# Tuning a nanobody against UPF0250 protein YPO2600

The target is UPF0250 protein YPO2600/y1174/YP_1113.

Target sequence: MKTKLNELLEFPCSFTYKVMGIAEPQLVDQVVEVVQRHAPGEYTPQVKPSSKGNYHSVSITITATHIDQVETLYEELGNLELVKMVL

Starting nanobody, numbered sequentially: QVQLQESGGGLVQAGGSLRLSCAASERITDNMAIGWYRQAPGKEREFVATITSLGLTNYADSVKGRFTISRDNAKNTVYLQMNSLKPEDTAVYYCAAIIAYDNELYYYWGQGTQVTVSS

The two are predicted to dock like this:
Amino acid sequence: MKTKLNELLEFPCSFTYKVMGIAEPQLVDQVVEVVQRHAPGEYTPQVKPSSKGNYHSVSITITATHIDQVETLYEELGNLELVKMVL
Amino acid sequence: QVQLQESGGGLVQAGGSLRLSCAASERITDNMAIGWYRQAPGKEREFVATITSLGLTNYADSVKGRFTISRDNAKNTVYLQMNSLKPEDTAVYYCAAIIAYDNELYYYWGQGTQVTVSS
């Protein structure tokens, strides 16, 4: 079932993922690796620690070209073991 | 804060279907997701599925293709359609609101609903 995003977005567009993951050194590289597979480019993700230090918030913005790309990236980011939530 | 009420659990034969409902006291916002988690006896609570305010979904590998999460914004309700049920799906299913605040995750849980799948 398609998301309603296909009806709300005009492509190409900027789309930002906020990835909440365990505060491990490899988190950012794993996020970038997933993004590169589906949206090759140069990325400078913004990384912020949680107030309690258990999580890092990794924000990464792509230029999305079609809805399947947005949905696939969301799924693959959420499937990373270090990732607890993508918002 | 946010309150969640699950319903729709029960006893079903393997191969059958159930639909769970989670009524939320608040609208889903862009800093939260609503999800389903489950806990079988003697096991840790595990992730099943989530849906965001934009309608993006994620599923555990064990349920992909069989379970579908959806939402009705007018009713502040999230559904889990469970098809092709297996005995290993037997568990208490919890609805959760997962709220990102100050770059931290906060989990708010419902009371749970039992799903029992007989062979």

The structures and binding effects here are all model predictions, so experiments might show something different.

## 1. A33W+G55A+D102L

Binder A33 in CDR1 rests against target M85, G55 has no stable partner, and D102 grazes target S50 and S51. What happens with A33W+G55A+D102L?

The design is a far poorer predicted binder, with no reliable placement on the target, so the start remains the parent sequence. Tryptophan may be too bulky beside M85, though the other mutations could also be responsible.

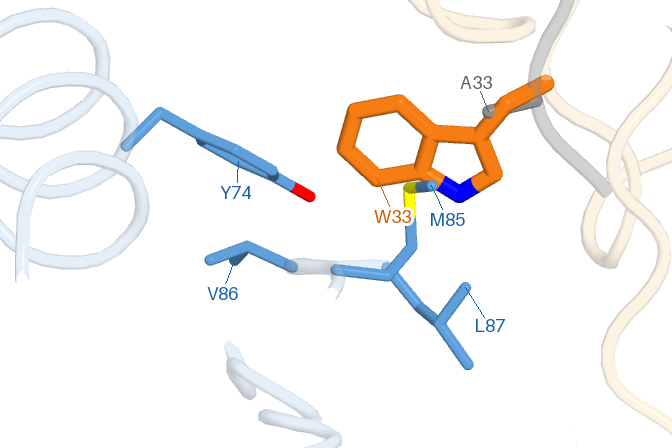
A33W near target Y74, M85, V86 and L87, with the old side chain gray, the new one orange and target residues blue. Throughout, dashed lines are the polar contacts of just the one model drawn; the description keeps to bonds found in a majority of the models.

## 2. L54F+N58D+L105V

Binder L54 touches target L5 and F15, N58 hydrogen-bonds to the target E75 backbone, and L105 lies against target M20, Y55 and M85. How does L54F+N58D+L105V fare?

It is far inferior by the score and is dropped. No dependable binding geometry emerges, perhaps because two hydrophobic contacts change shape while a negative charge arrives near acidic E75.

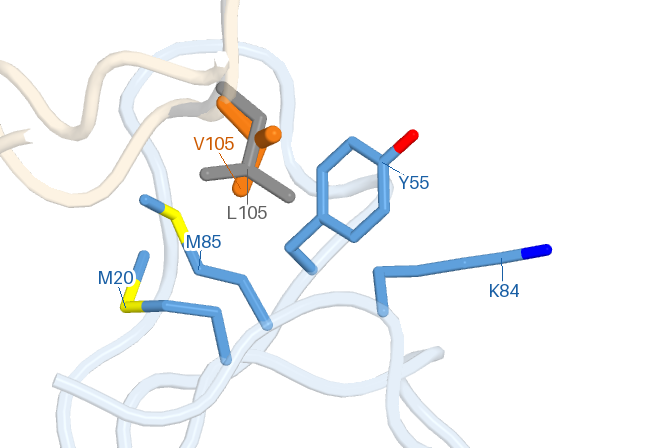
L105V with target M20, Y55, K84 and M85.

## 3. D30S+T52I+N103D

Binder D30 in CDR1 brushes target L87, T52 in CDR2 meets target Y74, and N103 in CDR3 touches target S50 and S57. What does D30S+T52I+N103D do?

It gives a better predicted binder, which becomes the parent sequence. I52 spans target Y74 and L87, and D103 adds a salt bridge to target K18. Binder N58 also gains target Y74, while binder E104 loses target Y55. Both the added hydrophobic surface and the charge pair plausibly help, but neither is tested alone.

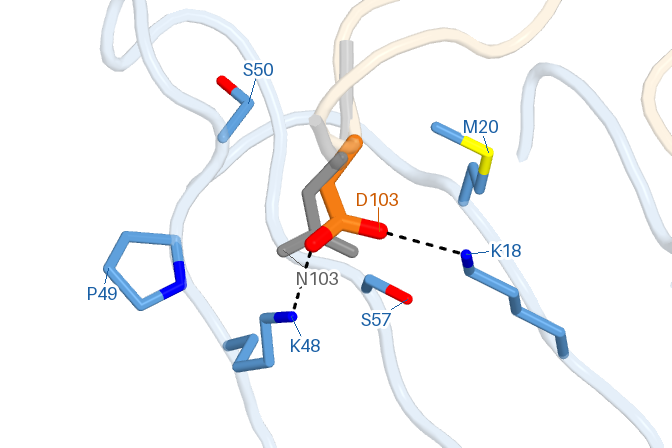
N103D with target K18, M20, K48, P49, S50 and S57.

## 4. T57P+N58S

In the binder's CDR2, T57 skims target Y74 and N58 sits against it. What follows from T57P+N58S?

This design is inferior by the score and is not kept. Both new residues only graze Y74. Serine may be too short to maintain the packing, and proline may strain the backbone.

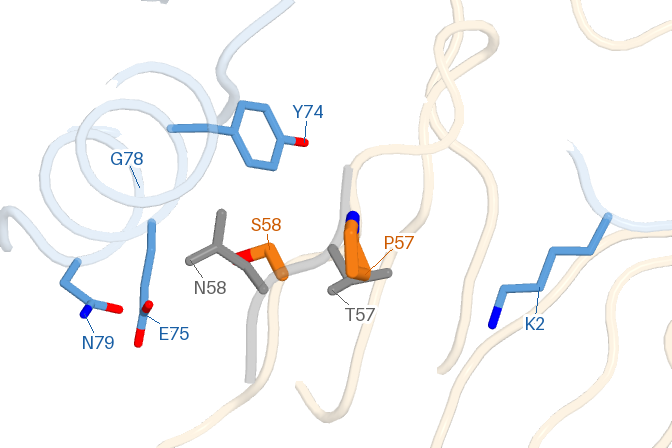
T57P+N58S with target Y74, E75, G78 and N79.

## 5. I52L+N58F

Binder I52 contacts target Y74 and L87, and binder N58 shares that tyrosine. How does the site respond to I52L+N58F?

The result is a much poorer predicted binder, and the parent sequence stays. Without a trustworthy complex the cause is uncertain: leucine branches differently from isoleucine, and a rigid phenyl ring may crowd the target helix.

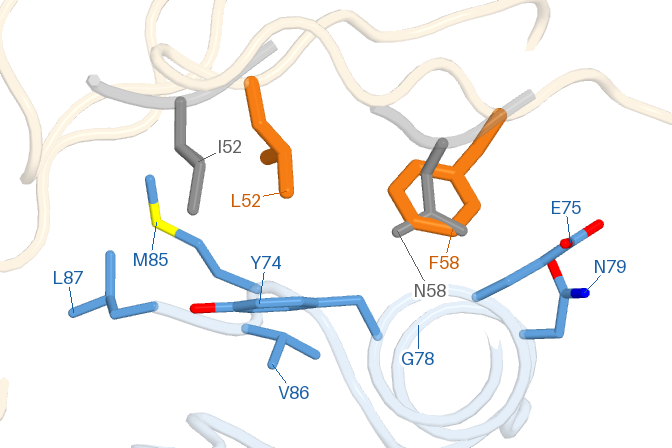
I52L+N58F with target Y74, E75, G78, N79 and L87.

## 6. L56G

Binder L56 in CDR2 nestles among the target's helical residues L5, E71 and Y74. What is the effect of L56G?

By the score it is far inferior, so leucine stays. Glycine merely brushes target T3. Although binder N58 gains target G78, binder L54 loses target F15, and framework K64 loses its salt bridge to target E75. The leucine seems to fill a hydrophobic patch and steady neighboring contacts too.

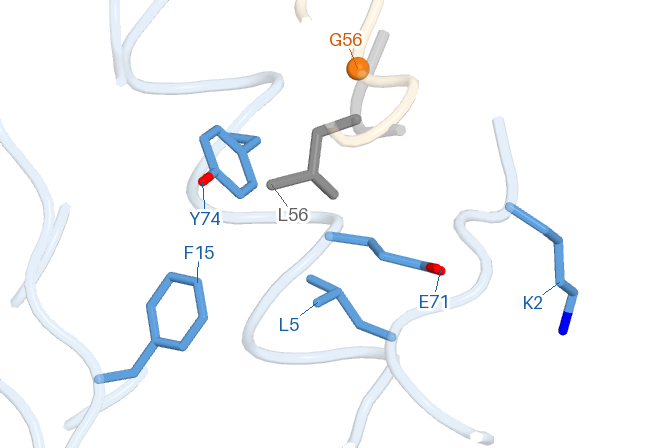
L56G with target K2, L5, F15, E71 and Y74.

## 7. I52T+E104D

Binder I52 bridges target Y74 and L87. In CDR3, E104 touches target S50 and K52, hydrogen-bonding to S50 and the backbone of K52 and G53. Where does I52T+E104D lead?

It leads to a poorer predicted binder, which is set aside. T52 loses L87, and binder N58 loses Y74. The shorter D104 bonds to target S50 and S51 instead. Reduced hydrophobic packing is a plausible cause, though the shifted bonds may matter.

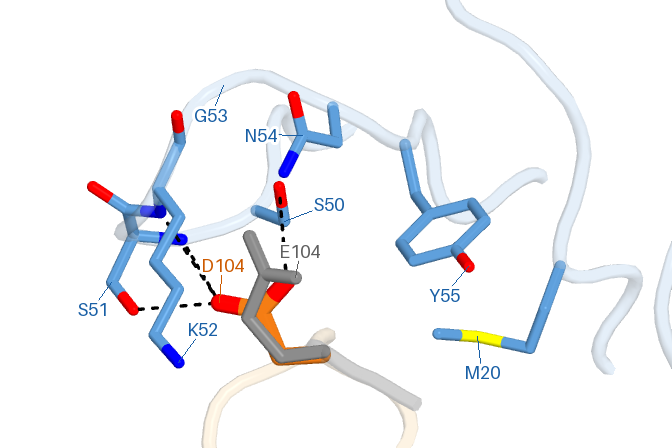
E104D with target S50, S51, K52, G53 and Y55.

## 8. M32W

Binder M32 in CDR1 makes only glancing contact with target L87. What does M32W bring?

The design is inferior by the score, and methionine is retained. Tryptophan just skims target M85 and L87, apparently adding bulk without useful packing; the contacts explain little more.

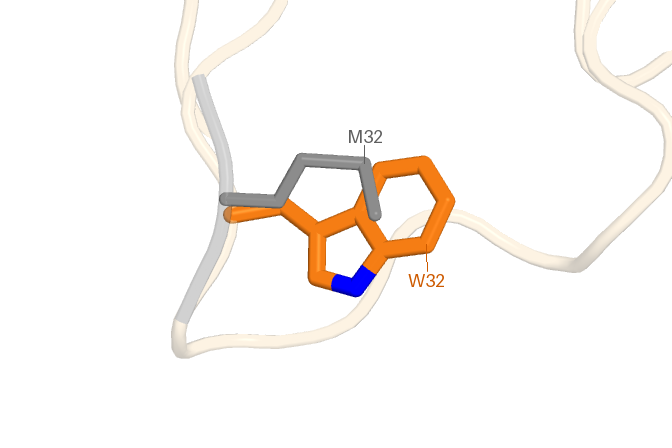
M32W, with no target residue close enough to be drawn.

## 9. I52L+T57S+E104K

Binder I52 lies on target Y74 and L87, T57 grazes that tyrosine, and E104 bonds to the target's S50 to G53 stretch. What comes of I52L+T57S+E104K?

A far poorer predicted binder results and is discarded. It finds no convincing position on the target. Reversing the charge beside target K52 could be costly, but so could I52L, which also appears in design 5.

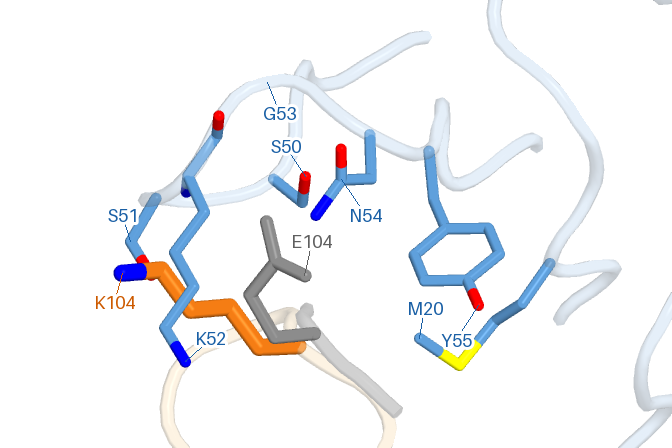
E104K, laid onto the parent sequence's pose, with target S50, S51, K52 and G53.

## 10. I52T+N58K+E104D

Binder I52 and N58 share target Y74, I52 also reaches target L87, and E104 holds the target loop at S50 and K52. How does I52T+N58K+E104D compare?

It is inferior by the score, leaving the parent sequence unchanged. K58 touches target G78 and hydrogen-bonds to target N79 but leaves Y74. T52 loses L87, and D104 meets target S50, K52 and Y55 without hydrogen bonds. The losses seem to outweigh the gains.

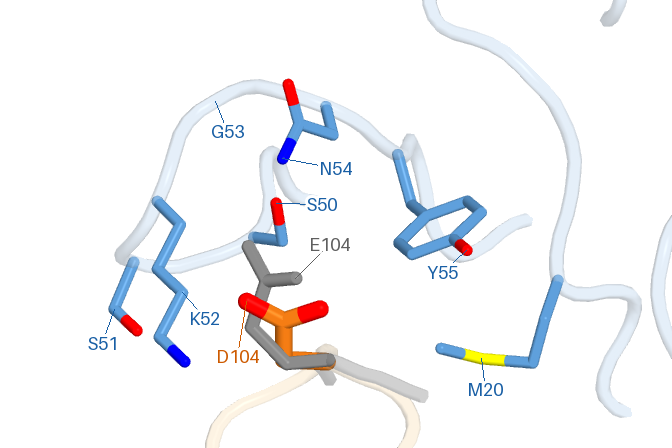
E104D with target M20, S50, K52 and Y55.

## 11. N58R

Binder N58 leans on Y74 in the target helix. What changes with N58R alone?

This design is superior by the score and becomes the parent sequence. Arginine lies along target Y74, E75 and G78, hydrogen-bonding to target N79 and the G78 backbone. Binder L56 also gains target V70. Arginine probably suits this helix because its long stem packs while its guanidinium tip donates several hydrogen bonds.

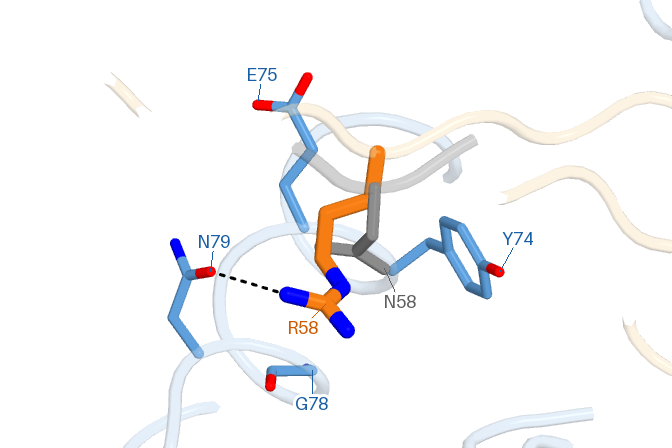
N58R with target Y74, E75, G78 and N79.

## 12. A33R+G55D+L56I

Binder A33 and G55 lightly touch target M85 and T3, respectively, while L56 fits among target L5, V70, E71 and Y74. What does A33R+G55D+L56I yield?

It yields a much poorer predicted binder, which is not carried forward. No credible complex is modelled. As in design 1, positions 33 and 55 both grow, suggesting that at least one needs to stay small, although isoleucine may also fit badly at 56.

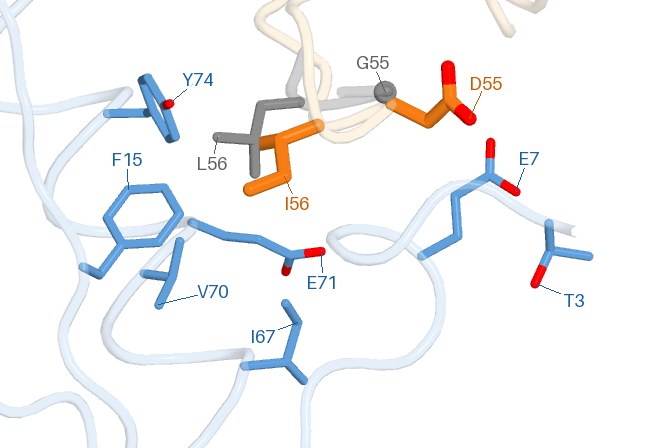
G55D+L56I with target T3, F15, V70, E71 and Y74.

## 13. R58K+E104D

Binder R58 runs along target Y74, E75, G78 and N79, and binder E104 bonds to target S50, S51 and K52. R58K+E104D preserves both charges, so how does it fare?

The design is inferior by the score and is dropped. K58 touches only G78 and N79, with no hydrogen bonds. D104 still bonds to the loop, and binder D102 and D103 gain bonds to target S51 and S57, respectively. The loss therefore probably lies at 58, where charge alone seems insufficient.

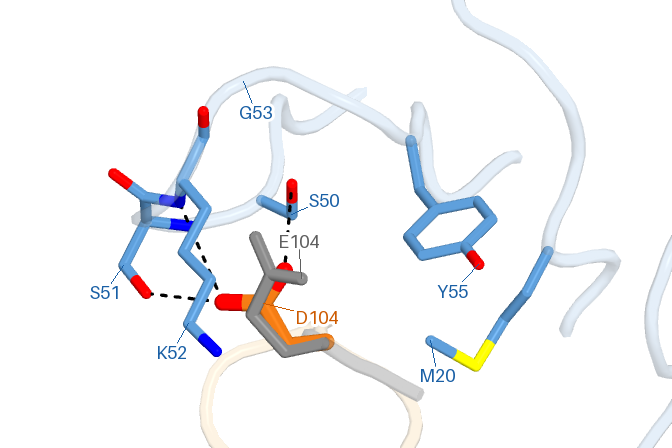
E104D with target S50, S51, K52 and G53.

## 14. I98L+E104D

In CDR3, binder I98 rests on target M85, while E104 bonds to target S50 and the backbone of S51 and K52. What about I98L+E104D?

This is a better predicted binder, and both mutations enter the parent sequence. L98 still contacts M85, while D104 bonds to S50 and S51 and touches K52. Leucine may fit the methionine more snugly, but the contacts do not settle this. E104D also occurs in poorer designs, so its own contribution is unclear.

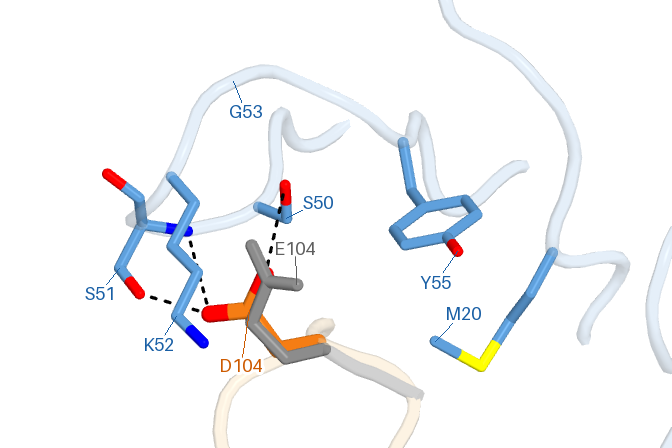
E104D with target M20, S50, S51, K52 and Y55.

## 15. R58T+A100E

Binder R58 packs and hydrogen-bonds along the target helix between Y74 and N79, and A100 in CDR3 touches target M20. What results from R58T+A100E?

A poorer predicted binder emerges, so neither mutation is kept. T58 retains only target G78. E100 forms a salt bridge with target K18 and touches target M20 and L87, but binder D104 loses target K52 and binder L105 loses M20. The new charge pair apparently cannot offset these losses and the missing arginine.

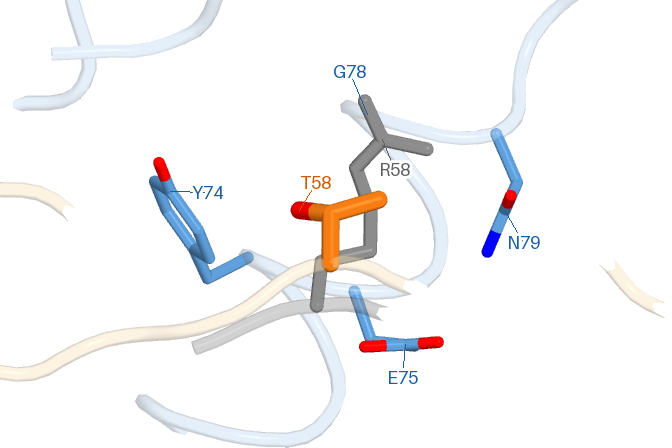
R58T with target Y74, E75, G78 and N79.

## 16. I28M+A100T

Binder I28 in CDR1 has no lasting target contact, and binder A100 sits on M20 in a target strand. How does I28M+A100T turn out?

By the score it is superior, and both mutations are kept. T100 covers target M20 and M85, although binder L105 loses M20. M28 still has no steady partner, so the threonine's extra packing is the likelier explanation, though it is not tested alone.

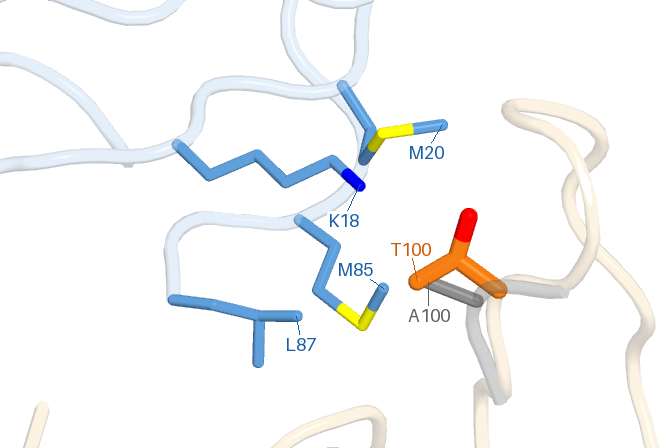
A100T with target K18, M20, M85 and L87.

## What this target wants from a binder

The best design overall is design 16, a far better predicted binder than the start. It carries I28M+D30S+T52I+N58R+I98L+A100T+N103D+E104D.

Final sequence: QVQLQESGGGLVQAGGSLRLSCAASERMTSNMAIGWYRQAPGKEREFVATIISLGLTRYADSVKGRFTISRDNAKNTVYLQMNSLKPEDTAVYYCAALITYDDDLYYYWGQGTQVTVSS

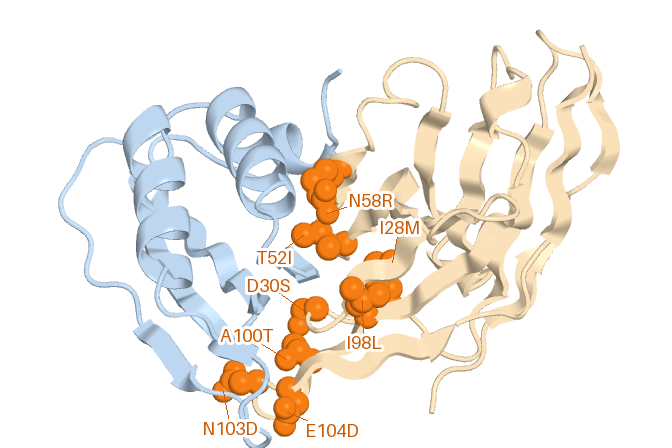
The final complex, with the target pale blue, the binder pale orange and side chains that differ from the start as orange spheres.

In CDR2, the predictions favor aliphatic side chains: I52 on target Y74 and L87, L54 on target L5 and F15, and L56 among target L5, V70, E71 and Y74. Beside them, R58 packs and hydrogen-bonds along the helix, and framework K64 pairs with target E75. The evidence is clearest for L56 and R58, where single mutations isolate the effect.

Over the target strands, the predictions favor small or medium side chains with nonpolar surface: binder A33, L98, T100 and L105 all meet target M85. Acidic residues suit the polar edge, where binder D103 pairs with target K18, and aspartate or glutamate at 104 bonds to the target's S50 loop.

The predictions argue against glycine at binder position 56 and tryptophan at 32. Less certainly, since these mutations come in combinations, they disfavor enlarging 33 and 55, replacing I52 with leucine or threonine, shortening R58, and placing a positive charge at 104.